The site on this DUF3568 family protein from a Gemmatimonadales bacterium gives a binder few large side chains to grip. It is made mostly of loops rich in proline, alanine and glycine, next to short stretches of strand and the end of a helix. The problem is how a nanobody can get purchase on such a surface.

Target: MRSNFPLVTAILLAGCGRAMTTTLTGTSPAPTPDAFACVRSQLKALDFRQSSLDTDENRVTARQYDETVRRPDVNFRRLVDRLEIEVAPGADGAVTTLTVNASTFAESTTQRGPTEVQERTSERARTAAEAIVEKCSGGQ

Starting nanobody: EVQLVESGGGLVQAGESLRLSCAASGSISSIRGVGWYRQPPGKQREGVAAISRSGSTNYAESVKGRFAISKANAKNTVYLQMNSLRPEDTAVYYCKVWGKYTDYWGQGTQVTVSS

The two are predicted to dock like this:
């Protein structure tokens, strides 16, 4: 029987092994500005450095480095954890929604400057995202 | 295990008022806020009103000025005062509590407003 379908296996492998972003969502009874202030306070408490801020859209991106990781690649420098957070009114207007996207990058030094390659979201980045959703929303 | 119980629903005519109550059957530590959702017939559940830990309130635009959310901390109870009811307010109303680690939902109470 032709149970071995290499084409199907190849397609699945090409899709399944990619670096992934961890997305968490939650709701808050607080007004959108207050929920956003909670997010920014938590980023500071977790020692994430804000790299962009859009107060009109209530979006913030923040980064944290991990220089404790060592790899055989001599060009590897550190991991970079990134949190991208959006806080918006829910469709009904009665609650606020939070979306936290967590991702991790391997930073390497090259002659042309640093480069970043995305990899699986680190445990540290996921834990930080969970803490923010838990603190600033109902922890859905 | 905490359970939320809604009461105060019923059948009323347009223009009348109802007051919904939501009581917890146990202790919920570190409540971040409480609120009400509703699910009209054939529609998705929608938020109605919420009150945060600090006392700030939010209302859906369709109920603003007619509904008022409040809490009685000593009774561990939250209320939704619904005035000037309209047929489009007909729905099952659910209480929600934002807890520290998880959210809690009530079973719902029916509100029917006849024209």
């Amino acid at each position: 029987m032709r149970s071995n379908f290499p084409l199907v296996t190849a397609i699945l492998l090409a899709g399944c092994g990619r670096a992934m972003t961890t997305t968490l969502t939650g709701t808050s009874p607080a007004p959108t500005p207050d929920a956003f202030a909670c997010v920014r306070s938590q980023l500071k408490a977790l020692d994430f450095r804000q790299s962009s801020l859009d107060t009109d859209e209530n979006r913030v991106t923040a980064r944290q480095y991990d220089e404790t990781v060592r790899r055989p690649d001599v060009n590897f420098r550190r991991l970079v954890d990134r949190l991208e957070i959006e806080v918006a009114p829910g469709a009904d207007g009665a609650v606020t929604t939070l979306t936290v996207n967590a991702s991790t990058f391997a930073e390497s030094t090259t002659q042309r400057g640093p480069t970043e390659v995305q990899e699986r979201t680190s445990e540290r980045a996921r834990t930080a995202a969970e803490a923010i959703v838990e603190k600033c929303s109902g922890g859905q | 295990e905490v359970q939320l119980v809604e009461s105060g629903g019923g059948l009323v005519q347009a223009g009348e008022s109802l007051r919904l109550s939501c009581a917890a059957s146990g202790s919920i530590s570190s409540i971040r806020g409480v609120g009400w959702y509703r699910q009209p017939p054939g529609k998705q559940r929608e938020g109605v009103a919420a009150i945060s830990r600090s006392g700030s309130t939010n209302y859906a635009e369709s109920v603003k000025g007619r509904f008022a959310i409040s809490k009685a901390n000593a009774k561990n109870t939250v209320y939704l005062q619904m005035n000037s009811l309209r047929p489009e307010d007909t729905a099952v109303y659910y209480c929600k509590v934002w807890g520290k680690y998880t959210d809690y939902w009530g079973q719902g109470t029916q509100v029917t407003v006849s024209s």

Every structure and binding effect here comes from computation, not from experiment. Residues are numbered sequentially along each chain, without an antibody numbering scheme. The starting nanobody, which has no reliable modelled pose, is the first working design.

## Variant 1: S56G/W98F

With S56G in CDR2 and W98F in CDR3, predicted binding is stronger. A credible complex appears, with F98 resting against target P29 and G138 and G56 just grazing target P29 and P31. Both substitutions remove bulk, which may let the loops approach, but their contributions cannot be separated. The working design takes both.

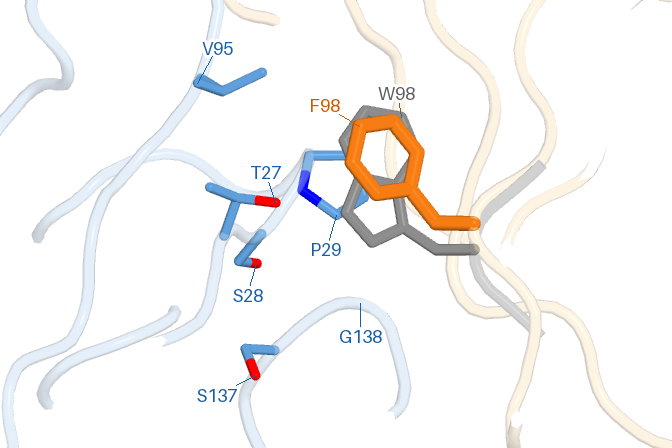
W98F near target P29 and G138, with the old side chain gray, the new one orange and target residues blue. Here and below, any dashes link polar atoms that lie close in one sampled model; the text goes by what most predictions agree on, which may be fewer bonds.

## Variant 2: N58T

N58T in CDR2 makes predicted binding much weaker. N58 hydrogen-bonds to the backbone of target P29 and A30 and packs against target A94, whereas the threonine variant has no dependable pose. Threonine is also polar, but is probably too short to replace an amide that can both donate and accept hydrogen bonds.

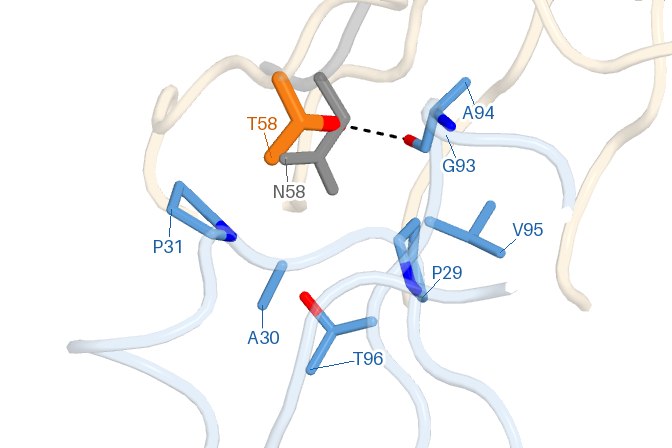
N58T beside target P29, A30 and A94.

## Variant 3: G33H/G99R

Combining G33H in CDR1 with G99R in CDR3 gives far weaker predicted binding. G33 lightly touches target P29, and G99 forms a backbone-to-backbone hydrogen bond with target G139. With large side chains at both positions, no convincing complex forms. Crowding is plausible, though either could be responsible.

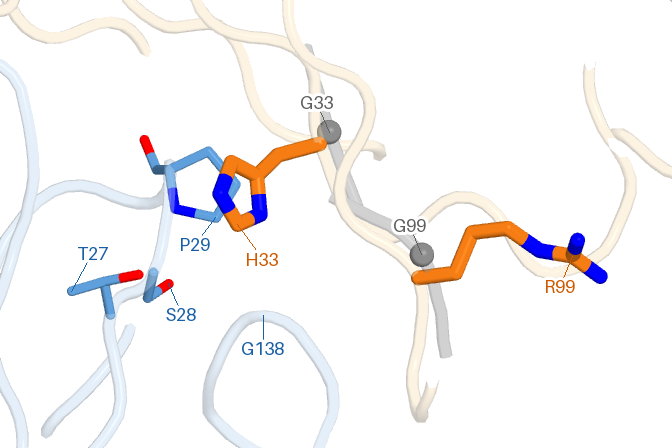
G33H/G99R overlaid on the earlier pose, with target T27, P29 and G138.

## Variant 4: R32K

Predicted binding is stronger with R32K in CDR1. Arginine hydrogen-bonds to the backbone of target S137 and packs against target S137 and G138. Lysine gives up the G138 contact but bonds to the backbone of target E134, K135 and S137, while binder F98 picks up target T27. The compact ammonium group likely suits the free carbonyls where the target's helix ends. K32 is kept.

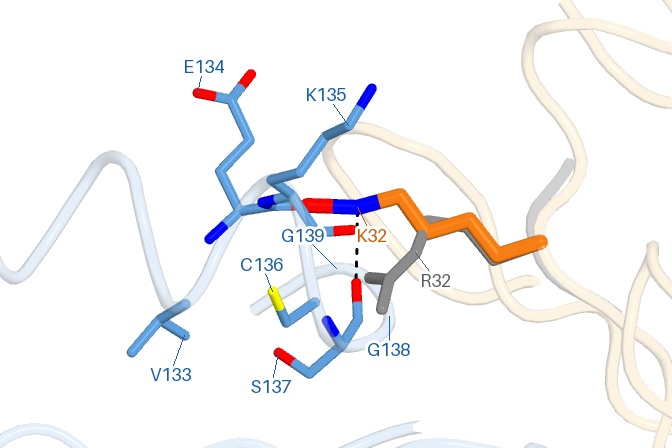
R32K with target E134, K135 and S137.

## Variant 5: G56N/D103L

G56N in CDR2 plus D103L in CDR3 leaves predicted binding much weaker, with no trustworthy pose. Asparagine adds bulk where glycine skims target P29 and P31. Leucine has no polar side-chain group to replace the hydrogen bond from D103 to the backbone of target G139. Either could hurt.

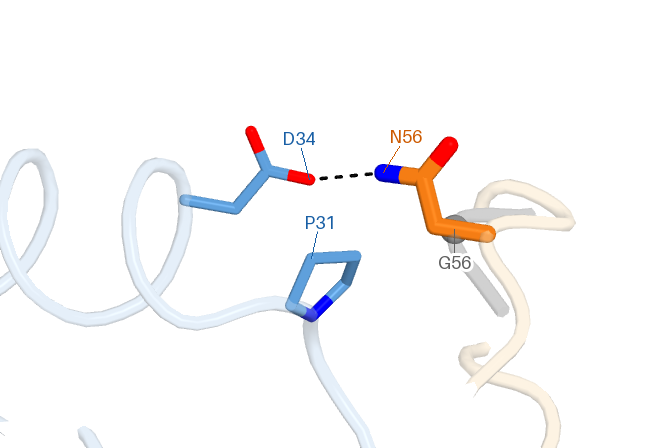
G56N near target P31 and D34.

## Variant 6: S54G/T102P

S54G in CDR2 and T102P in CDR3 leave predicted binding essentially unchanged. Position 54 has no consistent target contact either way, and proline loses threonine's faint touch on target G139 and Q140. Binder F98 trades target T27 for V95, and binder G99 and D103 lose their hydrogen bonds to target G139. The contacts do not explain why those losses cost so little. Neither substitution is kept.

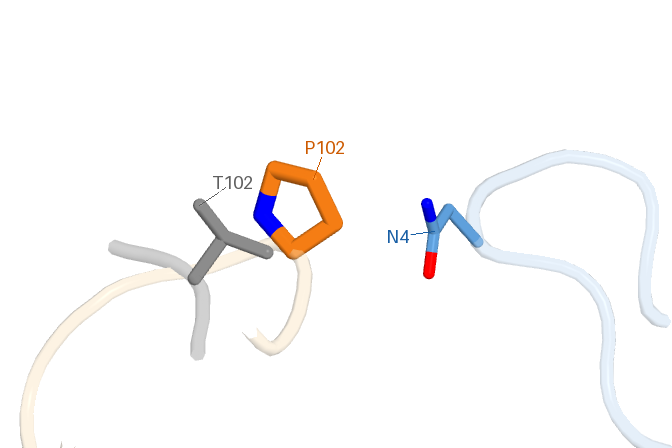
T102P near target N4, with the old binder overlaid on the new pose.

## Variant 7: K32G/A50D/S52E

For K32G in CDR1 with A50D/S52E in CDR2, predicted binding is far weaker. Glycine removes the lysine that bonds to the target's helix end. A50 packs on target P29, and S52 on target P29 and A30, so their replacements bring negative charges to a nonpolar patch. Any of the three might explain why no reliable pose remains.

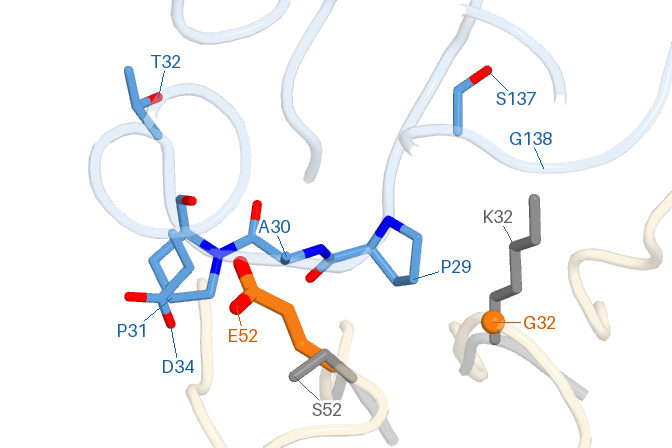
K32G and S52E overlaid on the earlier pose, with target P29, A30 and S137.

## Variant 8: D103S

D103S yields stronger predicted binding. Serine keeps the hydrogen bond to the backbone of target G139 but gives up aspartate's packing there. Binder Y101 gains a hydrogen bond to target E134, and binder K32 now packs on target P29 while binder S52 stops doing so. A small neutral hydroxyl may fit better beside the target's C-terminus. S103 joins the working design.

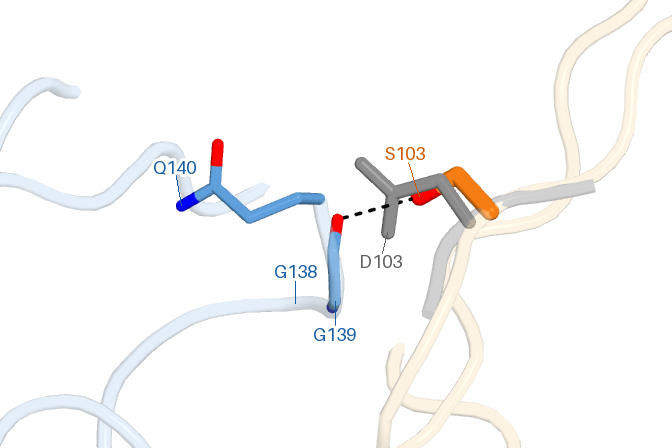
D103S beside target G138, G139 and Q140.

## Variant 9: T57Y/S103D

Pairing T57Y in CDR2 with S103D makes predicted binding weaker. Tyrosine, like threonine, only brushes target P31. Aspartate again bonds to and packs on target G139, but backbone hydrogen bonds from binder K32 to target K135 and from binder N58 to target P29 disappear. The result agrees with the preference for serine at 103, although tyrosine may contribute.

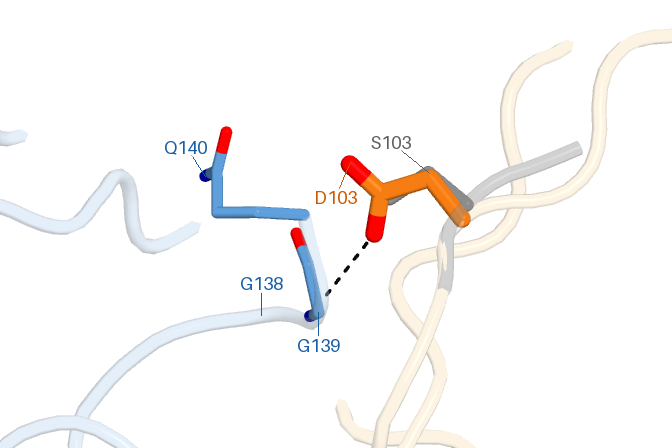
S103D beside target G138, G139 and Q140.

## Variant 10: G33S

G33S alone makes predicted binding much weaker. Glycine's slight contact with target P29 gives way to no credible pose at all. Since even serine is too much, this position probably needs the clearance or the backbone flexibility of glycine.

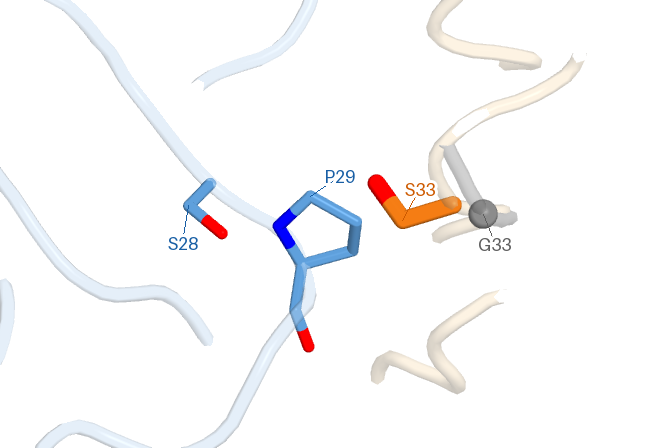
G33S overlaid on the earlier pose, next to target S28 and P29.

## Variant 11: N58G/S103E

Under N58G/S103E, predicted binding becomes far weaker and the complex is no longer well defined. Glycine removes the amide that bonds to target P29 and A30. Glutamate puts a longer, charged side chain where serine bonds to target G139. This pair alone cannot apportion the damage.

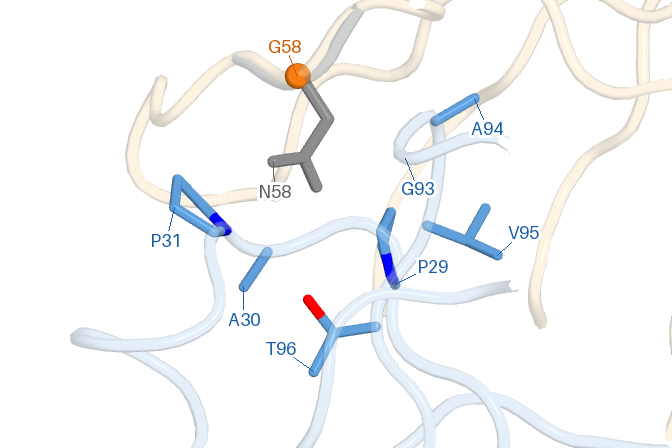
N58G overlaid on the earlier pose, with target P29, A30 and A94.

## Variant 12: N58G

With N58G by itself, predicted binding is again much weaker. Removing the side chain that bonds to target P29 and A30 and packs on target A94 is enough to lose the pose, without glutamate at binder 103. Together with the threonine result, this suggests that asparagine's reach and amide group matter.

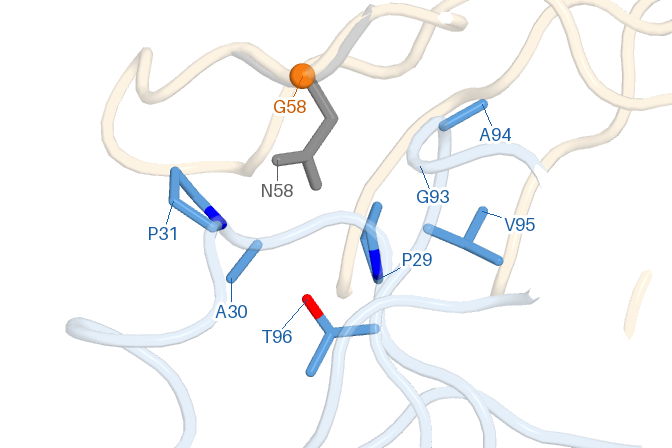
The single substitution N58G overlaid on the earlier pose, near target P29, A30 and A94.

## Variant 13: G56A/F98I

Far weaker predicted binding follows G56A/F98I. F98 lies across target T27, P29 and G138, and G56 grazes target P29, P31 and D34, but the variant has no dependable pose. Branched isoleucine may be a poor substitute for a flat ring against proline and glycine, though the added methyl at binder 56 could also be the cause.

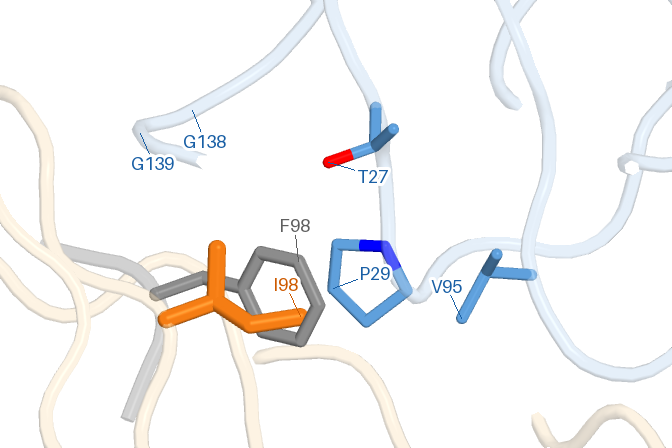
F98I among target T27, P29 and G138.

## Variant 14: A50T/I51Q/G56L

Three CDR2 substitutions, A50T/I51Q/G56L, make predicted binding much weaker. T50 keeps packing on target P29 and adds hydrogen bonds to the backbone of target P29 and A94. Q51, like isoleucine, hardly touches the target, while L56 now packs on target P31 and D34. Binder K96 gains a bond to target Q140, but binder K32 loses its packing on target P29 and binder N58 its hydrogen bond there. The new contacts may come at the price of a poorer overall fit.

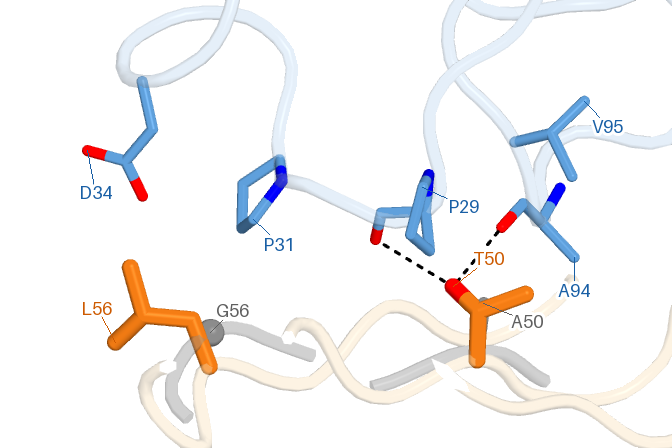
A50T and G56L with target P29, P31, D34 and A94.

## Variant 15: A50S/S54D/Y59L

A50S/S54D/Y59L, all in or beside CDR2, gives stronger predicted binding. S50 retains alanine's packing on target P29 and adds hydrogen bonds to the backbone of target P29 and A94. D54 loses serine's faint contact with target D34, and L59 stays marginal, near target G93 and A94. Binder N58 gains packing on target V95, while binder K32 leaves target P29.

The new hydroxyl is a plausible contributor, but it is not tested alone, and T50 makes the same bonds in a variant predicted to be much weaker. All three substitutions are carried forward.

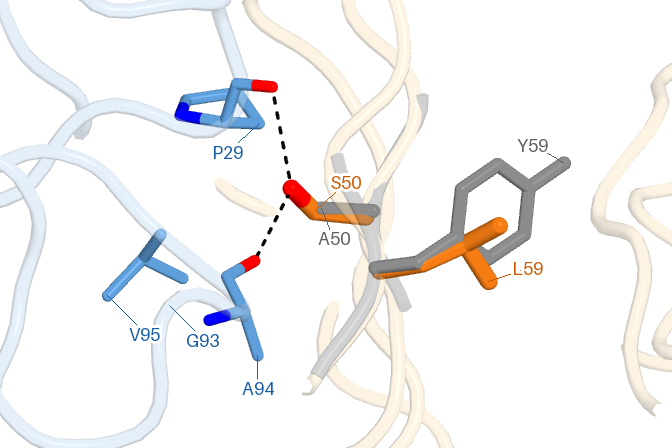
A50S and Y59L with target P29, G93 and A94.

## Variant 16: G99L

Predicted binding is weaker with G99L. The backbone hydrogen bond to target G139 survives, but leucine adds no packing, and binder S103 switches its hydrogen bond from target G139 to Q140. The side chain may nudge CDR3 out of its preferred shape.

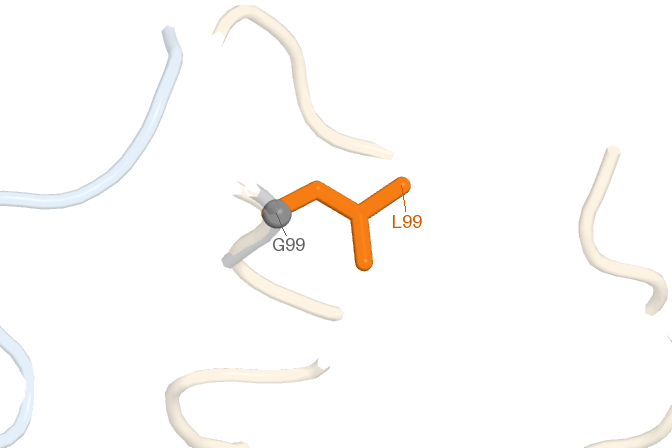
G99L, with no target residue close enough to be drawn.

## Variant 17: G56A

G56A on its own produces much weaker predicted binding. Alanine packs on target P31, which glycine only grazes, and binder N58 loses its contact with target V95. Even a methyl may hold CDR2 away from the target or disfavor its turn. That would fit the poor predictions for the variants carrying asparagine or leucine here.

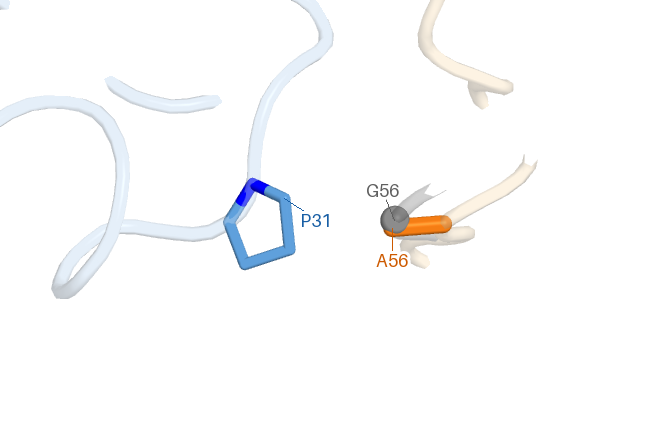
G56A beside target P31.

## What the target wants

The best design overall is variant 15, which carries R32K/A50S/S54D/S56G/Y59L/W98F/D103S. Its modelled interface is well defined, and its predicted binding is far stronger than that of the start.

Final nanobody: EVQLVESGGGLVQAGESLRLSCAASGSISSIKGVGWYRQPPGKQREGVASISRDGGTNLAESVKGRFAISKANAKNTVYLQMNSLRPEDTAVYYCKVFGKYTSYWGQGTQVTVSS

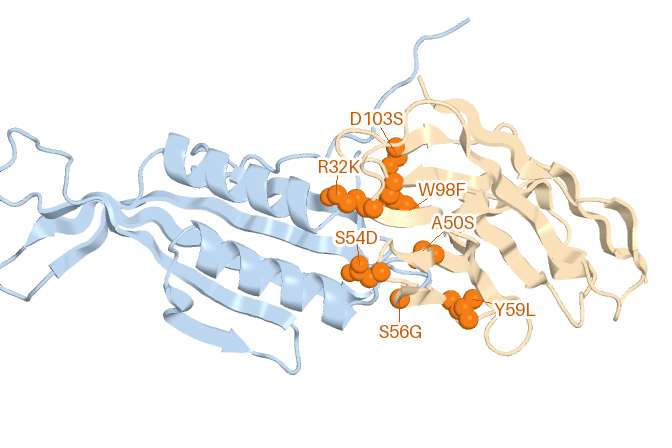
The final complex, with the target pale blue, the binder pale orange and side chains that differ from the start as orange spheres.

The predictions favor a binder that hydrogen-bonds to exposed target backbone while packing closely around target P29. Binder K32 supplies an ammonium group to the backbone of target E134, K135 and S137, and binder N58 an amide to that of target P29 and A30. Small hydroxyls suit binder 103, facing target G139, and probably binder 50, between target P29 and A94. Binder F98 lays an aromatic ring across target T27, P29 and G138, although it is never varied alone. Further support comes from binder Y101 at target E134, binder S52 at target A30, and the backbones of binder G47 and G99 at target D92 and G139.

The predictions also favor glycine at binder 33, 56 and 99. They argue against adding side chains there, even ones that create contacts, and against shortening N58 or putting an acid at binder 103.